How does a small helical protein hold on to a surface made largely of loops and short stretches of helix and strand? Exposed backbone needs hydrogen-bond partners, nonpolar side chains need cover, and charges need compatible neighbors. Our site, on a GNAT acetyltransferase domain-containing protein from Demequina, poses all three demands. The structures and binding outcomes that follow are inferred by computation, not measured.

The target sequence: MTELVLRTDAAVTAAQYVEAVRLTAIASRMPLDSPEVIEAALAASDILVTAWDGDRLVGFLRAVTDFQLICYLQELGVVEGYQGAGVGLELQRLMRGMLGPRCKVRVSEAPSAAGYYARVGYRRHDRSWELLPGEPLG

The starting binder, a 76-residue miniprotein: MDPRIEFIEKVAKRFPHPDLERAVEKLKALIKTNPELSFEHASGLVINKAQQLKLPKPEDLKELQEEVERVEKALQ

Backbone model:
């Protein structure tokens, strides 16, 4: 049986990331036809922890954080066929170990993942607001 | 001699860049507020930042990853 390797230090190209994302439920929520945007987002990330089956990227967690007060979990995905083995939870444990003791983690769940974050221990946070691209401020 | 501090400073010296230097300062602050931060976590954070800035070549990255493994083994 294949054993997955979790890494905190792996090289990940935009192409590898896009390929992995395409095989997860979050594919529809990301601009996968714009690799330059994905590359820029990866370059701006503070945390990137990964899971590997040999040379194949099969799990990923990308976050932006000040490490001290707030961590925004941007993507968490496990490639179809590798789900149900606790990889997503282990990636989150790695992320949590990188944060200060007062650092909150926030995530917006994809509709396709409804209930997952509650099941793994997140509490609902109803005070979030969103301004969409192109909508006026005022 | 804190192996986490030694490693992250070594990486910043090897790949001089203002954004990597800023990341190392954030990591030093994190080590103060989370003294339990593991070597695996500290080394991963600095290596990841260096990679995102496209500073190490593939052979450099391999050397860093091998050094992480050696240091982790020595800390057991």
């Amino acid at each position: 049986m294949t054993e997955l390797v979790l890494r905190t230090d792996a090289a990940v190209t935009a192409a590898q990331y896009v390929e992995a994302v395409r095989l997860t439920a979050i594919a529809s929520r990301m601009p996968l036809d714009s690799p330059e945007v994905i590359e820029a987002a990866l370059a701006a990330s503070d945390i990137l922890v990964t899971a590997w089956d040999g040379d194949r990227l099969v799990g990923f967690l990308r976050a932006v954080t000040d490490f001290q007060l707030i961590c925004y979990l941007q993507e968490l995905g496990v490639v179809e066929g590798y789900q149900g083995a606790g990889v997503g939870l282990e990636l989150q444990r790695l992320m949590r170990g990188m944060l200060g003791p007062r650092c909150k983690v926030r995530v917006s769940e994809a509709p396709s993942a409804a209930g997952y974050y509650a099941r793994v221990g997140y509490r609902r946070h109803d005070r979030s607001w969103e301004l969409l691209p192109g909508e006026p401020l005022g | 001699m804190d192996p986490r501090i030694e490693f992250i400073e070594k990486v910043a010296k090897r790949f001089p860049h203002p954004d990597l230097e800023r990341a190392v300062e954030k990591l030093k602050a994190l080590i103060k507020t989370n003294p339990e931060l593991s070597f695996e976590h500290a080394s991963g954070l600095v290596i990841n930042k260096a990679q995102q800035l496209k500073l190490p070549k593939p052979e450099d990255l391999k050397e860093l990853q091998e050094e992480v493994e050696r240091v982790e083994k020595a800390l057991q």

At the outset, binder Leu30, Leu37, His41 and Leu45 cover a nonpolar patch around target Phe67 and Met98. Binder Gln51 and Gln52 hydrogen-bond to target backbone, and binder Lys54 pairs with target Glu39. Each mutant is built on, and compared with, the best design so far, called the incumbent.

Carrying p.Asn48Gln, the binder is predicted to attach about as firmly as before. In helix 3, Asn48 only grazes the target, whereas the longer glutamine reaches the backbone of target Ala10 and Leu48. Binder Gln51 loses its own bond to Ala10, which may cancel the gain. The starting design stays.

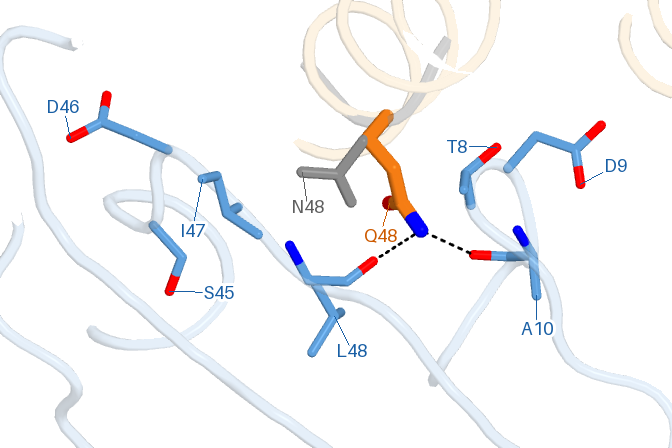
The p.Asn48Gln swap near target Asp9, Ala10 and Leu48, with the old side chain gray, the new one orange and target residues blue. The close-ups each come from a single predicted structure, whose polar contacts are dashed; a bond that most other predictions lack is treated as absent in the text.

The p.Leu37Phe mutant is predicted to bind more avidly than the incumbent. Both side chains rest on target Met98 from a binder loop, but an aromatic ring may suit methionine's polarizable sulfur better. Contacts also shift elsewhere: binder Lys26 gains a salt bridge to target Asp46, and binder Asn34 moves from target Leu99 to Pro101. This becomes the incumbent.

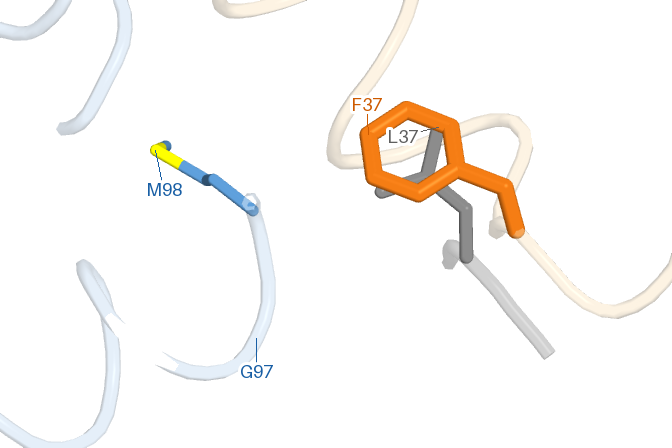
The p.Leu37Phe swap beside target Gly97 and Met98.

In silico, p.His41Glu should lower affinity sharply. In helix 3, His41 hydrogen-bonds to the backbone of target Gly97 and lies against Met98. Glutamate brings a charge to this nonpolar patch and cannot donate a bond to a carbonyl, perhaps explaining why no reliable complex emerges. His41 stays.

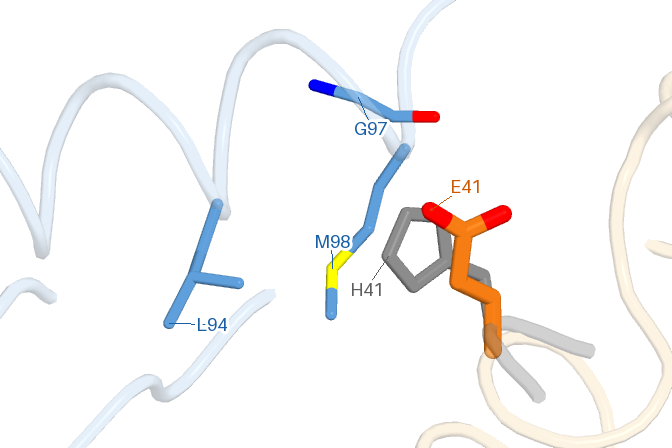
The p.His41Glu swap near target Leu94, Gly97 and Met98.

With p.Asn48Gln now added to the Phe37 design, the binder is expected to attach more firmly. Here Asn48 already bonds to the backbone of target Ala10. Glutamine keeps that bond and adds one to the backbone of target Leu48, while binder Gln52 gains one to target Val12, although His41 loses its bond. The swap is kept, and shows that an edit's value depends on its background.

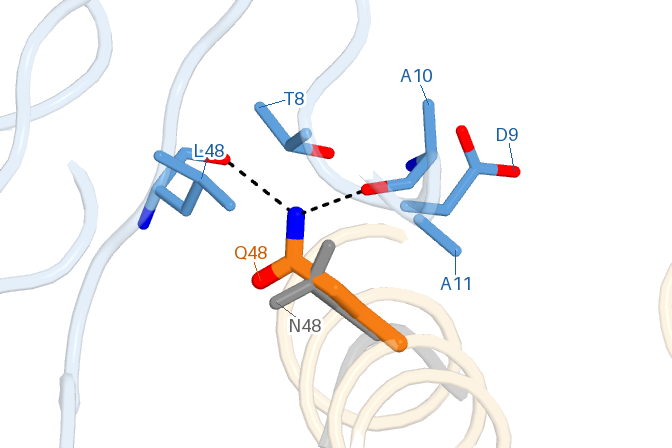
The p.Asn48Gln swap beside target Asp9, Ala10 and Leu48.

The p.Ala29Asn mutant is predicted to bind about as well as the incumbent. Either side chain on helix 2 merely brushes target Gln68, and the new amide finds no partner there. Ala29 stays.

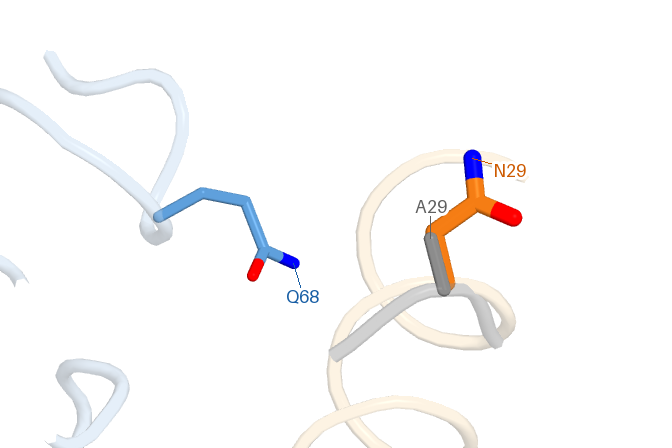
The p.Ala29Asn swap near target Gln68.

In silico, p.Leu27Phe should weaken binding greatly, and the complex cannot be placed with confidence. Leu27 has little contact with target Phe67, so lost contacts hardly explain this. The ring might disturb the packing of helix 2, and it is not kept.

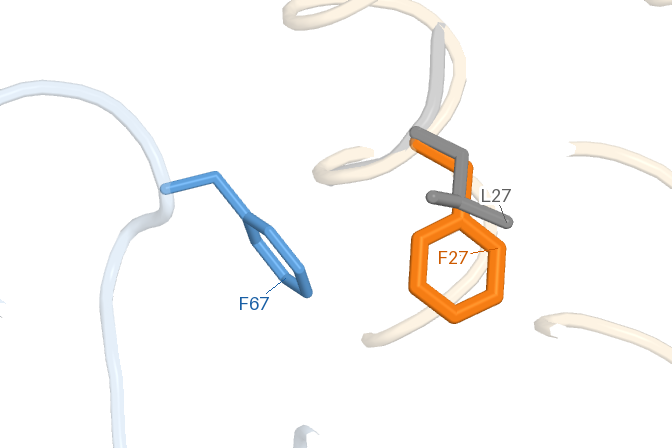
The p.Leu27Phe swap near target Phe67.

Carrying p.Thr33Lys, the binder is predicted to attach far less firmly. Thr33, in helix 2, both touches and hydrogen-bonds to target Gln68. A long, charged lysine probably cannot reproduce that close fit, and no dependable binding arrangement is found. Thr33 stays.

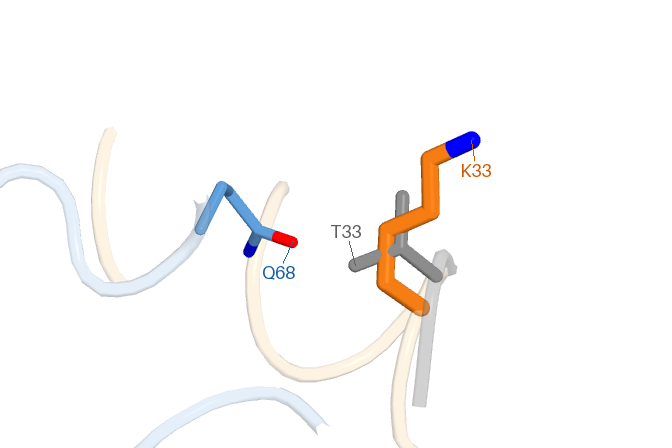
The p.Thr33Lys swap beside target Gln68.

The p.Gln48Thr mutant is expected to bind far less avidly than the incumbent. Threonine bonds to the backbone of target Thr8 and Ala10, but no longer to that of target Leu48. Its short, branched shape may fit poorly, and it is less at home in a helix. Gln48 stays.

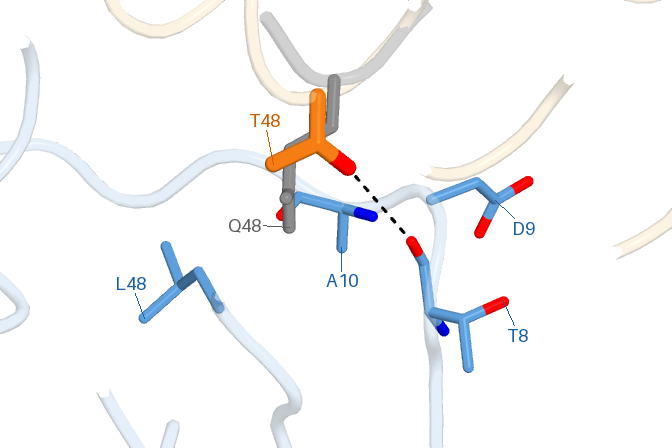
The p.Gln48Thr swap among target Thr8, Asp9, Ala10 and Leu48.

In silico, p.Gln48Leu should lower affinity sharply. Leucine nestles against target Asp9, Ala11, Ile47 and Leu48 but cannot make glutamine's hydrogen bonds, and binder Lys26 also loses its hold. Nonpolar contact seems a poor substitute for satisfying backbone groups here, so the incumbent stands.

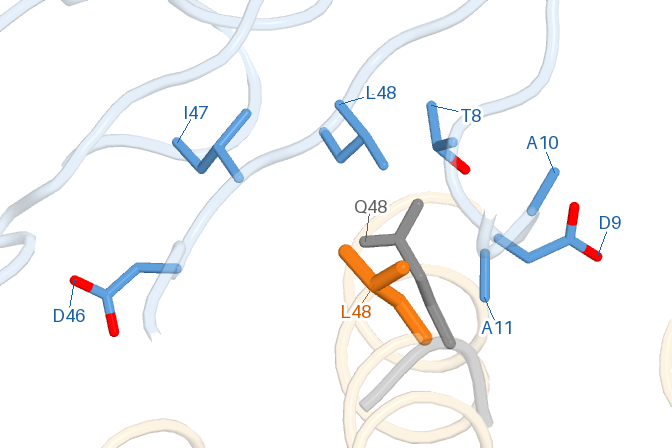
The p.Gln48Leu swap among target Asp9, Ala11, Ile47 and Leu48.

Carrying both p.Lys49Met and p.Leu53Ala in helix 3, the binder is predicted to attach far less firmly, with no trustworthy complex. Lys49 bonds to the backbone of target Ala43 and Ser45, which methionine cannot mimic. Leu53 only skims Ala43 but may support the binder's fold. Either swap could be responsible, and neither is kept.

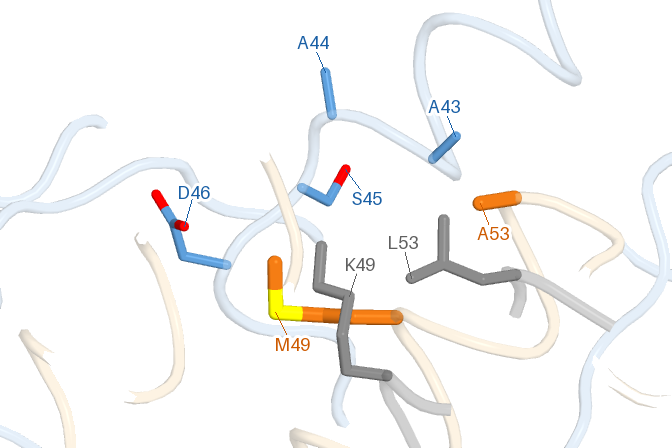
The p.Lys49Met and p.Leu53Ala swaps near target Ala43, Ser45 and Asp46.

The mutant combining p.Gln48Asn and p.Val71Ile is predicted to bind less avidly than the incumbent. Asparagine keeps the bond to target Ala10 but falls short of target Leu48, and binder Gln52 releases target Val12. Position 71, in helix 4, has no persistent target contact with either residue. The earlier comparison on this background points to the shorter amide as the likely cause, and both swaps are dropped.

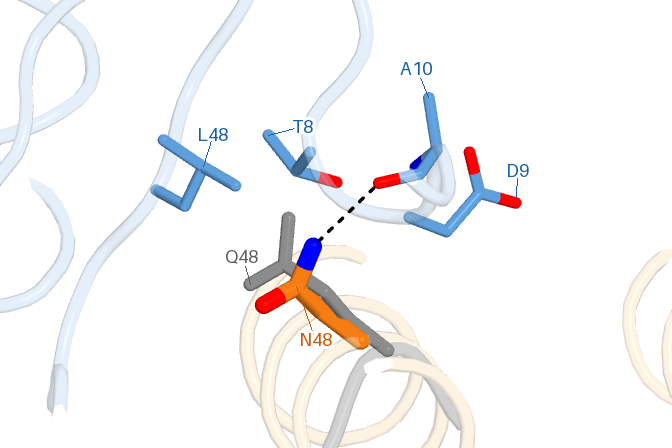
The p.Gln48Asn swap near target Asp9, Ala10 and Leu48.

In silico, p.Leu45Met together with p.Lys49Leu should reduce affinity greatly, and the binder's placement becomes uncertain. Binder Leu45 normally rests on target Met98, while Lys49 supplies backbone hydrogen bonds that leucine cannot. Both mutants lacking Lys49 fare badly, which suggests a role for its amine without isolating it. The incumbent stands.

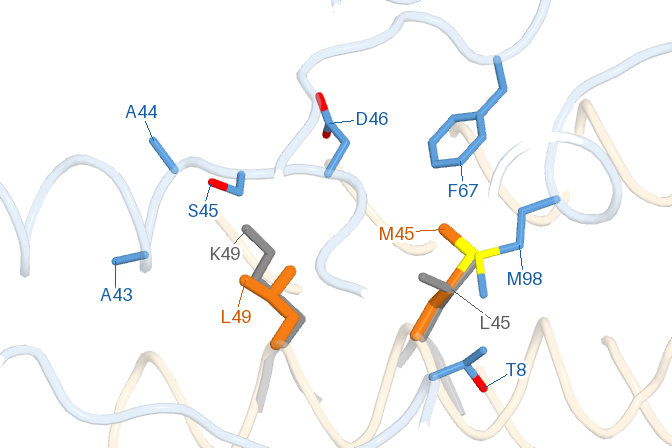
The p.Leu45Met and p.Lys49Leu swaps, laid onto the earlier design's pose, near target Ala43, Ser45, Phe67 and Met98.

Carrying p.Gly44His, the binder is expected to attach more firmly. Glycine, in helix 3, scarcely reaches target Thr8 and Asp9, whereas histidine lies against both and hydrogen-bonds to Thr8, apparently filling a gap. Binder His41 regains its bond to target Gly97, although Gln48 loses its bond to target Leu48. This is the new incumbent.

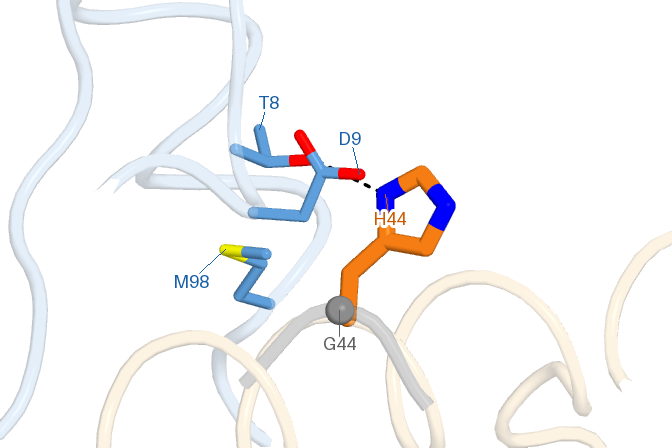
The p.Gly44His swap near target Thr8, Asp9 and Met98.

The p.Asn34Ile mutant is predicted to bind far less avidly than the incumbent, and yields no convincing complex. Asn34 sits in a binder loop against target Pro101, a contact that does not explain the loss. Asparagine may permit a loop shape that branched isoleucine resists, and it stays.

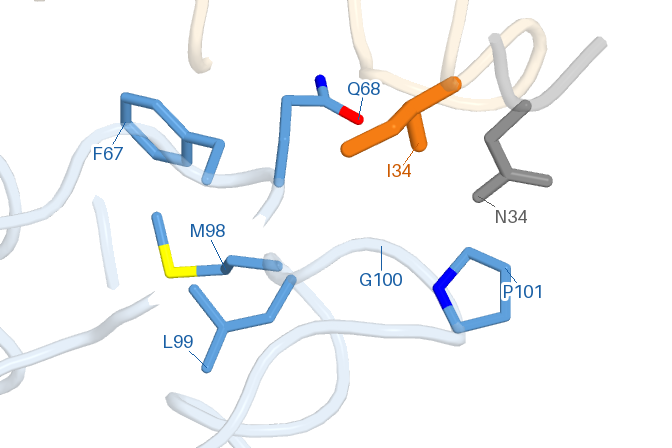
The p.Asn34Ile swap near target Leu99, Gly100 and Pro101.

In silico, p.Lys28Arg with p.Gln65Lys should raise affinity. Position 28, in helix 2, makes no lasting target contact before or after. In helix 4, Gln65 grazes target Arg7 and Asp9, and the new lysine lies near the like charge of Arg7, normally a liability. The contacts do not explain the gain, and neither swap can be credited alone. Both are carried forward.

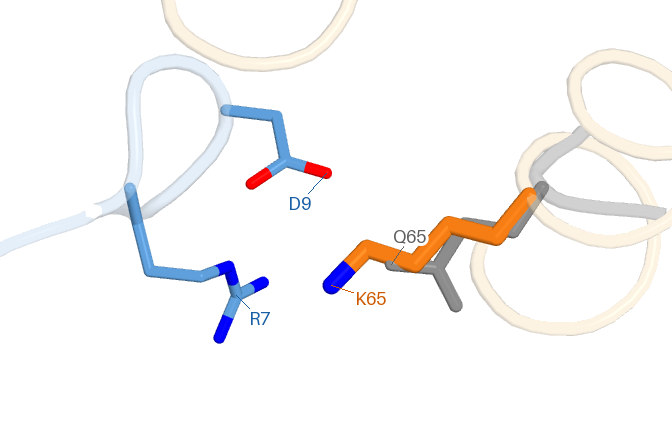
The p.Gln65Lys swap near target Arg7 and Asp9.

Carrying p.Leu45Phe, the binder is predicted to attach far less firmly. The ring touches target Phe67 and Met98, as leucine does, but binder His41 loses contact with Met98. The extra bulk plausibly crowds an already filled patch, so Leu45 stays.

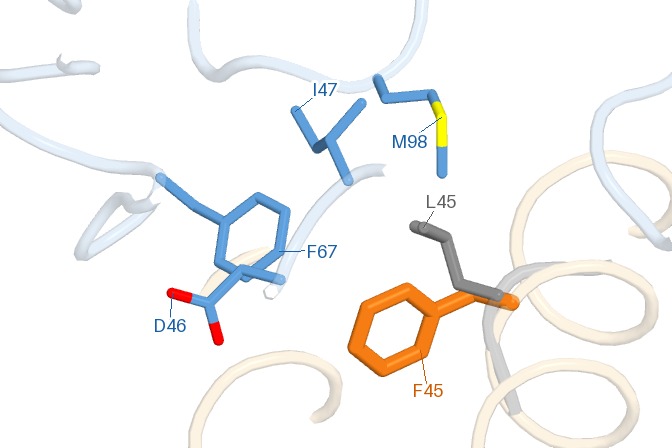
The p.Leu45Phe swap beside target Phe67 and Met98.

The p.Leu30Tyr mutant is expected to bind about as well as the incumbent. From helix 2, leucine touches target Phe67, while tyrosine also reaches Gln68 and bonds to the backbone from Met98 to Gly100. However, binder Asn34 and Phe37 lose their target contacts, so the net effect may be an even trade. Leu30 stays.

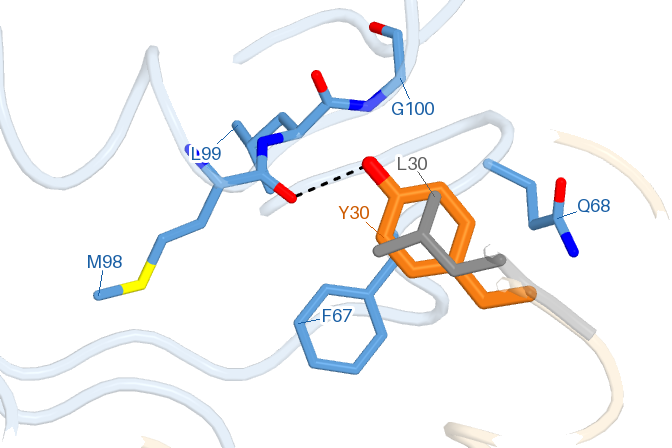
The p.Leu30Tyr swap among target Phe67, Gln68, Met98, Leu99 and Gly100.

In silico, p.Gln52Arg should lower affinity. From helix 3, Gln52 touches target Ala11 and Leu42 and bonds to the backbone of Val12. Arginine bonds instead to the backbone of target Leu42 and Ser45, and binder Gln51 loses its bond to target Asp9. Loosening the grip on that loop may outweigh the new bonds, and Gln52 stays.

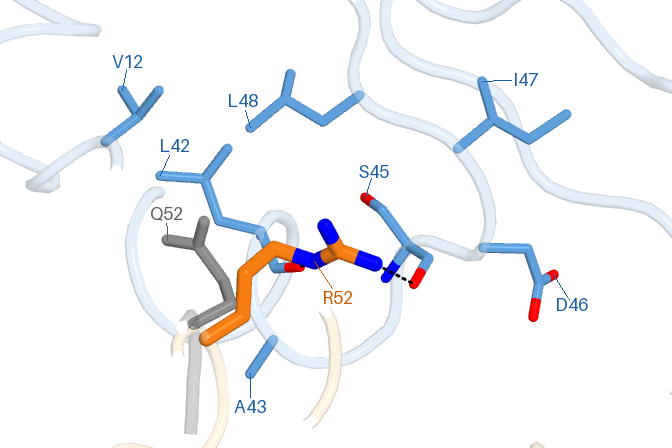
The p.Gln52Arg swap near target Val12, Leu42 and Ser45.

The best design overall therefore carries p.Lys28Arg, p.Leu37Phe, p.Gly44His, p.Asn48Gln and p.Gln65Lys. It is predicted to bind far better than the starting design, with a confidently modelled interface.

Its sequence: MDPRIEFIEKVAKRFPHPDLERAVEKLRALIKTNPEFSFEHASHLVIQKAQQLKLPKPEDLKELKEEVERVEKALQ

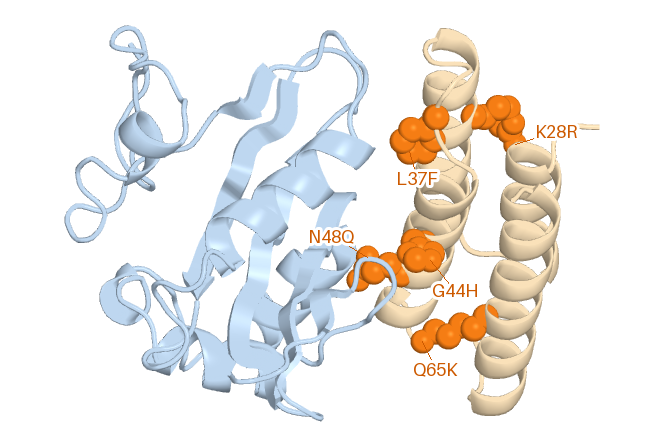
The final complex, with the target pale blue, the binder pale orange and the side chains that differ from the start shown as orange spheres.

What does this target want? The predictions favor well-fitted cover for target Phe67 and Met98: leucine at binder position 45, phenylalanine at 37, histidine at 41, and leucine or tyrosine at 30. Along the target loop from Thr8 to Val12, they favor polar side chains of the proper reach, with histidine at binder 44 and glutamines at 48 and 52, accompanied by Gln51. Binder Thr33 serves target Gln68, and Lys49 appears worth keeping for the backbone of target Ala43 and Ser45. Binder Lys26 and Lys54 pair with target Asp46 and Glu39, though neither is tested by a swap.

The predictions disfavor glutamate at binder 41, lysine at 33, isoleucine at 34, arginine at 52, phenylalanine at 27 or 45, and shorter or nonpolar replacements for Gln48. Throughout, they reward added contact mainly when a side chain fits its space without displacing its neighbors.